The target is a UPF0033 domain-containing protein from Bacteroides.

Target sequence: MKTINTCEEIRYNPLVPAVAAIATAKPGESIKIIMNDSSAFSDIKAYLSEQKIGFREIYDGEKMSLEFTKHEAI

Starting nanobody, numbered sequentially along its chain: EVQLVESGGGLVQPGGSLRLSCTASGMIDDYLYVGWYRQAPGNQRELAATIYLGTMYKYADSVKGRFTISRDKNTVYLQMNSLKPEDTAVYYCHLVTFDDNGELVHYWGQGTQVTVSS

Backbone model:
């Protein structure tokens, strides 16, 4: 499982590293995205739902994480 | 490599409209993330609107229903309607893509001033 932490002060928007992680993930790869921005967290959930990707939400204090597996290639 | 050229800023009265354009030069096949940020004096730069992962859209709460982001090939537009004085800022085009090595690259425009004043 690959883990991407977006909680560092990375430039301007935690969506960017989350989006990059999704885009670079290989088909069938399991990913965990760690976030501390609730708006970006909701945006990624909306994307995963639109793509019909099941995900698990994990809350640990101020951090919130999404775990999911990218669809297999066709 | 990639240059972003913004246009469409200016002075407008409250309730007015402006359309910002951002044209990317160079070889860009796909965008991971493209959008508009704005920065008012004394504030940090904030997201106004973005298109990401091809078809997903995000707007700041302060601009929802008034601003519309759209894209046509290498040009990104921000249609700003019902402008308010609090929309006064420098607006920056932001593009995130991969370079030839698969590394993330961020590009920013020079900024275009939008002033909403009576």
């Amino acid at each position: 499982m690959k883990t991407i932490n977006t909680c560092e002060e990375i430039r301007y928007n935690p969506l960017v590293p989350a989006v990059a992680a999704i885009a670079t993930a290989k088909p069938g790869e399991s990913i965990k995205i760690i976030m501390n921005d609730s708006s970006a967290f909701s945006d990624i959930k909306a994307y995963l739902s639109e793509q019909k990707i099941g995900f698990r939400e994990i809350y640990d204090g101020e951090k919130m994480s999404l775990e999911f597996t990218k669809h297999e290639a066709i | 490599e990639v240059q972003l050229v913004e246009s469409g800023g200016g002075l407008v009265q409250p309730g007015g409209s402006l359309r910002l354009s951002c044209t990317a030069s160079g070889m860009i096949d796909d965008y991971l993330y493209v959008g508009w940020y704005r920065q008012a004096p004394g504030n940090q730069r904030e997201l106004a609107a973005t298109i990401y992962l091809g078809t997903m859209y995000k707007y700041a709460d302060s601009v929802k229903g008034r601003f519309t982001i759209s894209r046509d090939k290498n040009t990104v537009y921000l249609q700003m309607n019902s402008l308010k004085p609090e929309d006064t800022a420098v607006y920056y085009c932001h593009l995130v893509t991969f370079d030839d090595n698969g590394e993330l690259v961020h590009y920013w425009g020079q900024g275009t001033q939008v002033t909403v004043s009576s």

All structures and effects described here come from computer prediction, and none is measured.

## Mutant 1: positions 53 and 104

Following the substitutions leucine 53 to phenylalanine and leucine 104 to methionine, the binder is predicted to bind about as tightly as its parent, the best design so far. In CDR2, Phe53 keeps the leucine's contacts with target Val19 and Tyr47 and adds Ile22. In CDR3, Met104 meets target Ala20 just as leucine does. Neither substitution is kept.

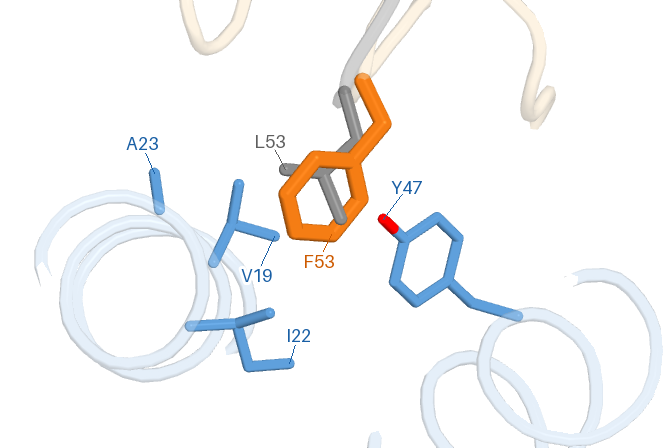
Leucine 53 to phenylalanine, with the old side chain gray, the new one orange, and target Val19, Ile22, Ala23 and Tyr47 blue. In every panel, a dashed line is a polar contact in that particular model; the text counts only contacts that most of the models share.

## Mutant 2: positions 52 and 53

Changing tyrosine 52 to threonine and leucine 53 to arginine greatly weakens predicted binding. The parent's two side chains cover target Leu15, Val19 and Tyr47, whereas the mutant cannot be placed reliably on the target. Losing a ring and adding a charge probably suits this hydrophobic patch poorly. The parent stays.

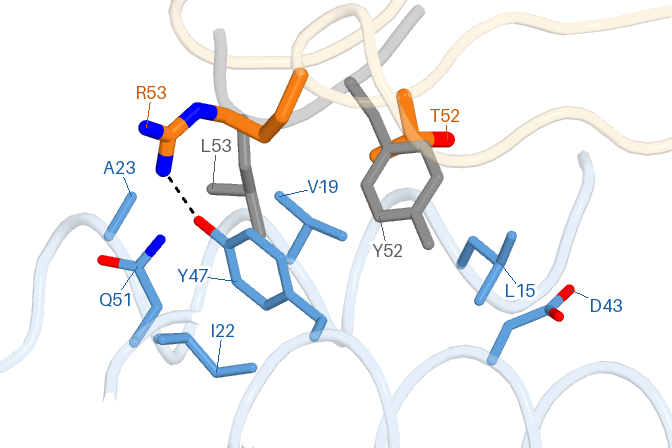
Tyrosine 52 to threonine and leucine 53 to arginine, with target Leu15, Val19 and Tyr47.

## Mutant 3: positions 56 and 104

For predicted binding, methionine 56 to glutamate together with leucine 104 to valine is neutral. Glu56 in CDR2 still lies against target Tyr47, and Val104 against target Ala20. The glutamate also approaches the like charge of target Glu50, yet the pair shows no net penalty. Neither is carried forward.

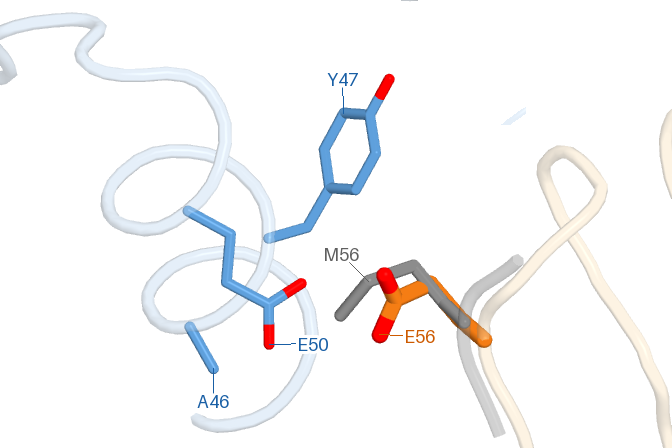
Methionine 56 to glutamate, near target Ala46, Tyr47 and Glu50.

## Mutant 4: positions 33 and 53

With tyrosine 33 to leucine and leucine 53 to phenylalanine, the modelled association improves greatly. In CDR1, Tyr33 rests on target Val16, while Leu33 reaches Val19 as well. Phe53 again adds target Ile22. Since Phe53 brings no net gain in mutant 1, Leu33 or the combination may be responsible, but neither substitution is tested alone. This mutant becomes the parent.

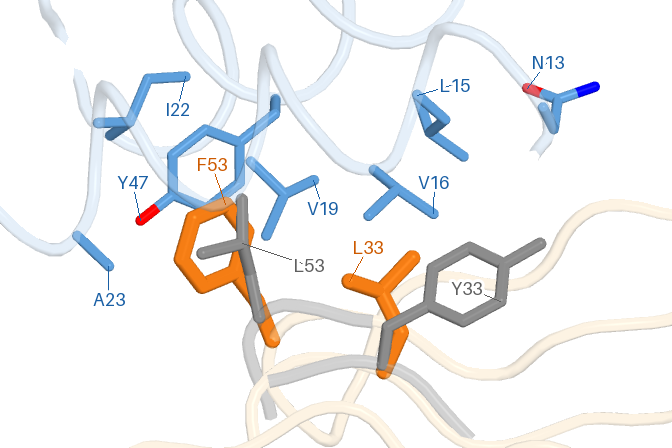
Tyrosine 33 to leucine and leucine 53 to phenylalanine, with target Val16, Val19, Ile22 and Tyr47.

## Mutant 5: position 52

What tyrosine 52 to phenylalanine does to predicted binding is essentially nothing. The ring remains on target Leu15 and Val19 and now also touches Asp43, while binder His94 loses target Tyr12. The hydroxyl appears dispensable, but the parent is retained.

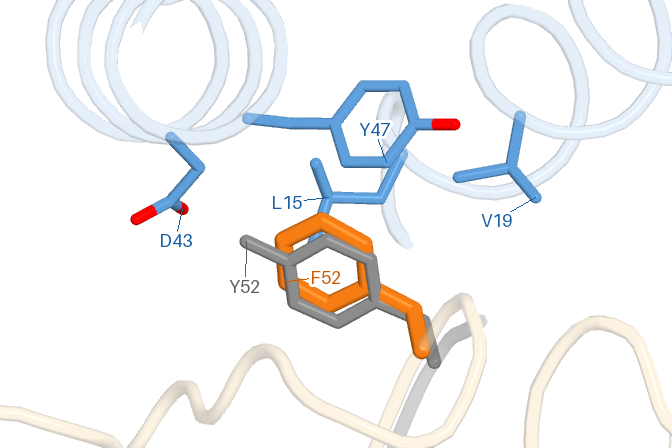
Tyrosine 52 to phenylalanine, among target Leu15, Val19, Asp43 and Tyr47.

## Mutant 6: position 33

Put simply, leucine 33 to isoleucine is expected to make the binder stick less tightly. Both isomers touch target Val16 and Val19. However, binder Tyr37 loses its hydrogen bond to the backbone of target Asn13, and binder Val96 loses target Val16. Isoleucine branches closer to the backbone, which may disturb its neighbours. Leu33 stays.

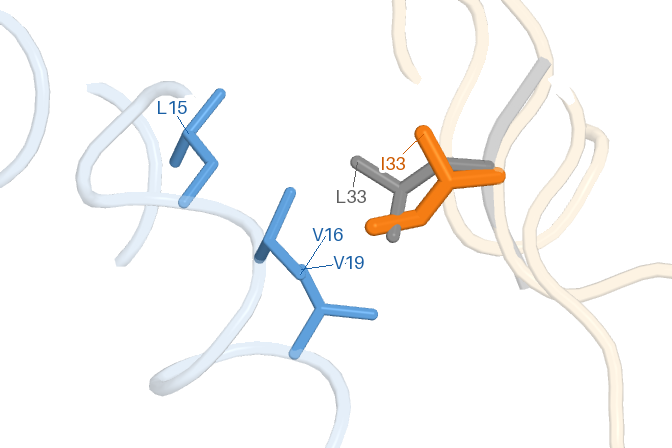
Leucine 33 to isoleucine, beside target Leu15, Val16 and Val19.

## Mutant 7: positions 50 and 53

Following threonine 50 to histidine and phenylalanine 53 to aspartate, the binder is predicted to bind far less tightly. Position 50 only grazes the target in either form. Asp53 forms a hydrogen bond with target Tyr47 but gives up the ring's packing against Val19, Ile22 and Tyr47. A carboxylate is costly to bury and is the likelier cause, although the pair is not separated. Both are discarded.

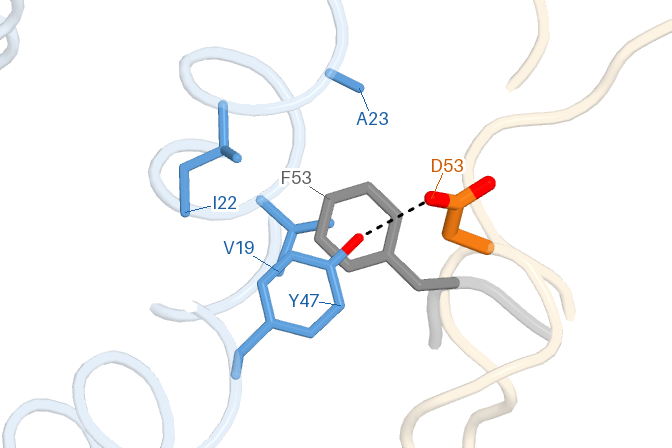
Phenylalanine 53 to aspartate, with target Val19, Ile22, Ala23 and Tyr47.

## Mutant 8: position 106

Changing histidine 106 to aspartate weakens computed binding. This CDR3 histidine lies against target Tyr12, which the shorter aspartate hardly reaches. Packing between the two rings therefore seems useful, and His106 is retained.

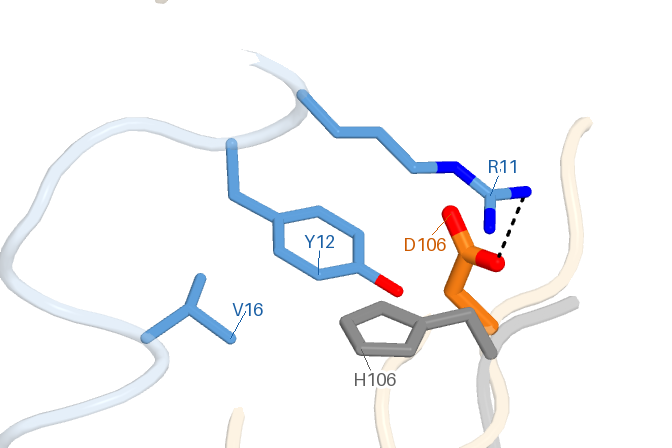
Histidine 106 to aspartate, near target Arg11, Tyr12 and Val16.

## Mutant 9: position 96

For predicted binding, valine 96 to methionine is beneficial. The CDR3 valine touches only target Val16, whereas methionine extends across Val16, Val19 and Ala20. Binder His94 also gains target Val16, though binder Leu32 loses target Ala20. The long, flexible side chain plausibly fills space along the target helix that valine leaves open. Met96 joins the parent.

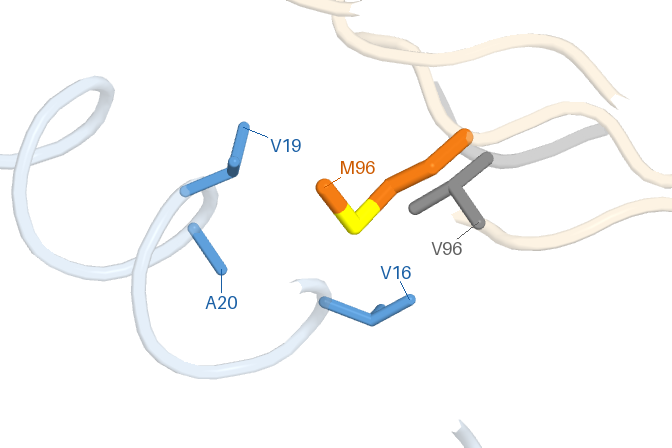
Valine 96 to methionine, with target Val16, Val19 and Ala20.

## Mutant 10: positions 52 and 53

With tyrosine 52 to proline and phenylalanine 53 to histidine, the modelled association deteriorates sharply. Pro52 keeps target Leu15 but loses Val19 and the tyrosine's hydrogen bond to the backbone of target Asp43. His53 keeps target Tyr47 but loses Val19 and Ile22. Reduced hydrophobic cover is a likely explanation, and proline may also distort the loop. The parent stays.

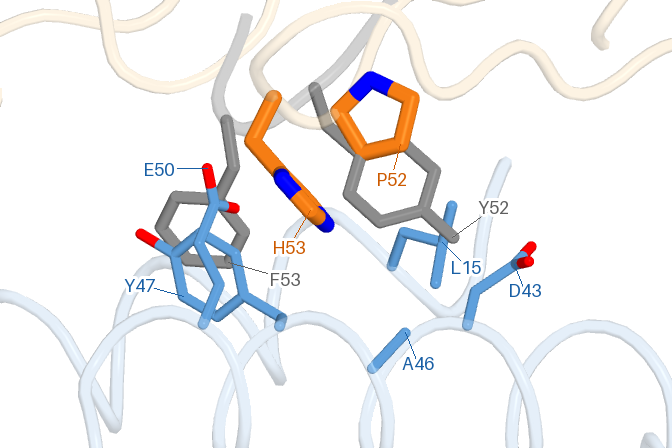
Tyrosine 52 to proline and phenylalanine 53 to histidine, with the old binder laid onto the new pose near target Leu15, Asp43 and Tyr47.

## Mutant 11: position 53

What phenylalanine 53 to tyrosine does to predicted binding is reduce it greatly. The ring still meets target Val19 and Tyr47 but no longer Ile22. The only chemical difference is a hydroxyl, so this site appears intolerant of polar groups, consistent with the arginine, aspartate and histidine mutants. Phe53 is retained.

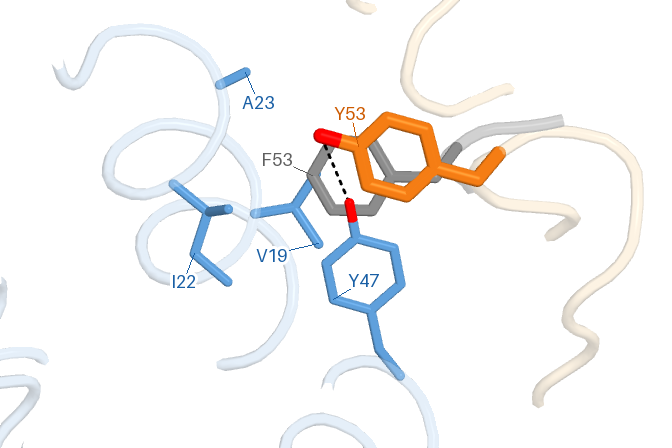
Phenylalanine 53 to tyrosine, beside target Val19, Ile22, Ala23 and Tyr47.

## Mutant 12: positions 53 and 55

Put simply, phenylalanine 53 to valine with threonine 55 to valine is expected to make the binder stick far less tightly. Val53 retains target Tyr47 but loses Val19 and Ile22, and Val55 gives up a marginal contact with target Glu50. Position 53 probably needs reach as well as hydrophobicity, although Val55 may share the cost. Neither is kept.

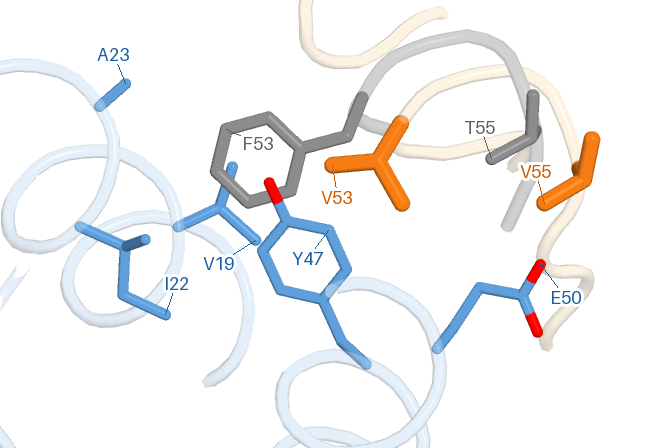
Phenylalanine 53 to valine and threonine 55 to valine, with target Val19, Ile22, Tyr47 and Glu50.

## Mutant 13: positions 55 and 96

Following threonine 55 to valine and methionine 96 to valine, the binder is predicted to bind far less tightly. Restoring Val96 removes its contacts with target Val19 and Ala20, and binder His94 loses target Tyr12 and Val16. This agrees with mutant 9, but Val55, again without a stable target contact, may contribute. The parent stays.

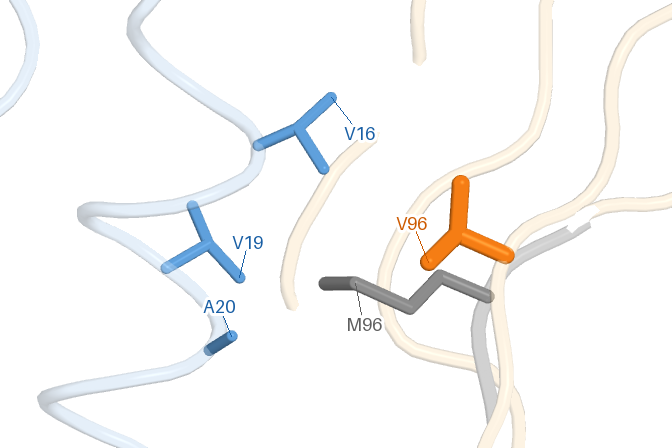
Methionine 96 to valine, near target Val16, Val19 and Ala20.

## Mutant 14: positions 52 and 58

Changing tyrosine 52 to leucine and lysine 58 to glutamine greatly weakens computed binding. Leu52 still covers target Leu15 and Val19 but lacks the hydrogen bond to the Asp43 backbone. Also in CDR2, Gln58 replaces the lysine's salt bridge to target Asp43 with a hydrogen bond and loses target Ser39 and Leu15. The missing charge, the missing ring or both could be responsible. Both substitutions are discarded.

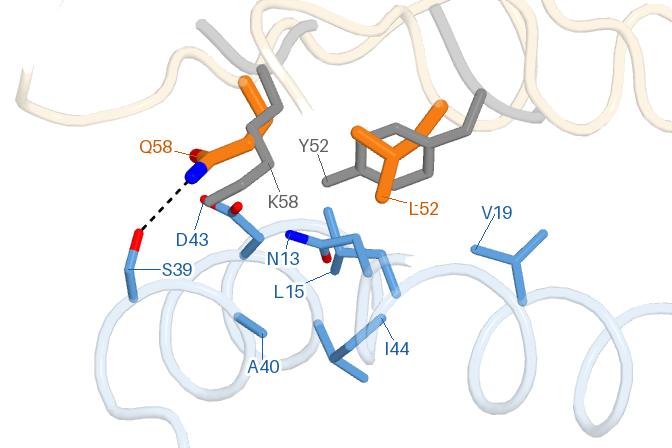
Tyrosine 52 to leucine and lysine 58 to glutamine, with target Leu15, Val19, Ser39 and Asp43.

## Mutant 15: positions 52 and 98

For predicted binding, tyrosine 52 to phenylalanine with phenylalanine 98 to tryptophan is beneficial. Phe52 trades the hydrogen bond to the backbone of target Asp43 for packing against that residue. In CDR3, Trp98 covers target Ala23 and Thr24 as phenylalanine does, and binder Leu104 gains target Thr24. Because Phe52 alone is neutral in an earlier parent, the larger ring at 98 is the likelier source of the gain. Both are carried forward.

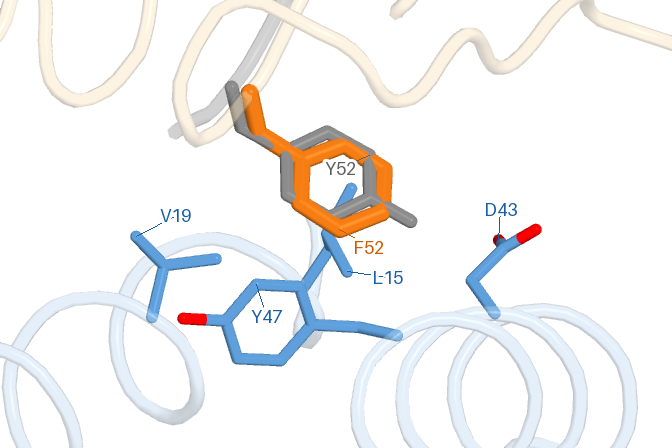
Tyrosine 52 to phenylalanine, with target Leu15, Val19, Asp43 and Tyr47.

## Mutant 16: position 104

With leucine 104 to valine, the modelled association seems to hold. Leucine rests on target Ala20 and Thr24, while valine only brushes them, so these contacts apparently contribute little. The parent keeps Leu104.

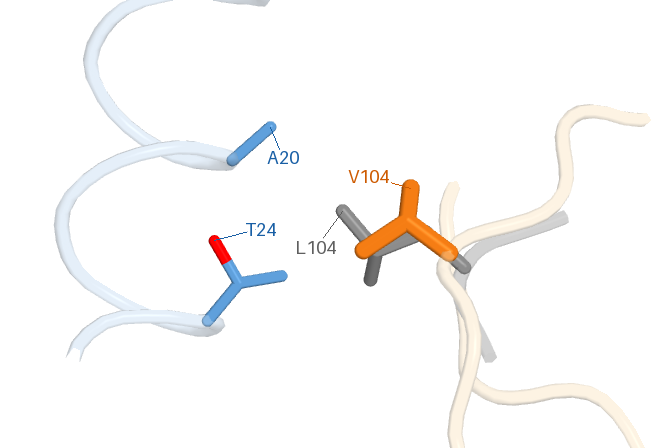
Leucine 104 to valine, beside target Ala20 and Thr24.

## Mutant 17: positions 33 and 53

What leucine 33 to tryptophan and phenylalanine 53 to leucine together do to predicted binding is essentially nothing. Trp33 keeps target Val16 and exchanges Val19 for Asn13 and Leu15. Leu53 holds target Val19, Ile22 and Tyr47 but loses Ala23, and binder Thr55 gains a hydrogen bond to target Glu50. Gains and losses may cancel, and the parent stays.

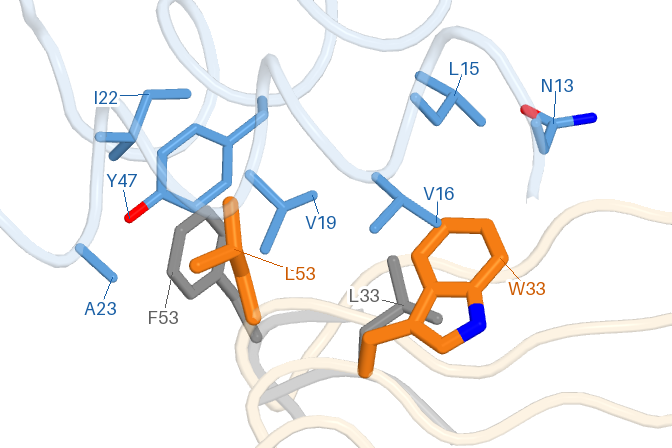
Leucine 33 to tryptophan and phenylalanine 53 to leucine, with target Asn13, Leu15, Val16, Val19, Ile22 and Tyr47.

## The final design

Mutant 15 is the best design overall, with a confidently modelled interface and far better predicted binding than the start. It carries Leu33, Phe52, Phe53, Met96 and Trp98.

Final sequence: EVQLVESGGGLVQPGGSLRLSCTASGMIDDYLLVGWYRQAPGNQRELAATIFFGTMYKYADSVKGRFTISRDKNTVYLQMNSLKPEDTAVYYCHLMTWDDNGELVHYWGQGTQVTVSS

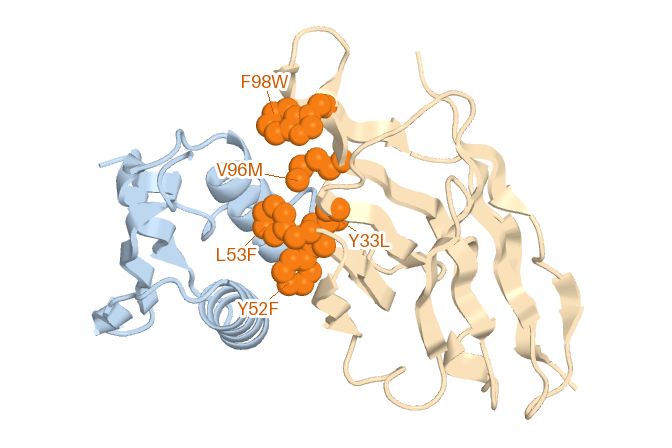
The final complex, with the target pale blue, the binder pale orange and the side chains that differ from the start as orange spheres.

The predictions favor a binder that covers the target's helical surface from Leu15 to Thr24, together with Tyr47, with hydrophobic side chains. Binder position 53 appears especially demanding: it needs a nonpolar residue long enough to reach target Val19 and Ile22, such as phenylalanine or, alongside Trp33, leucine. Elsewhere on the binder, the favored choices are an aromatic ring at 52, methionine over valine at 96, leucine over isoleucine at 33, and probably tryptophan at 98. Position 104 is tolerant of the hydrophobic residues tried.

Around this core, the predictions favor keeping binder His106 against target Tyr12 and, less certainly, binder Lys58 paired with target Asp43. The binder substitutions to avoid are polar, charged or short side chains at 53 and aspartate at 106. Nonaromatic residues at 52 and valine at 55 are also suspect, though they appear only in double mutants.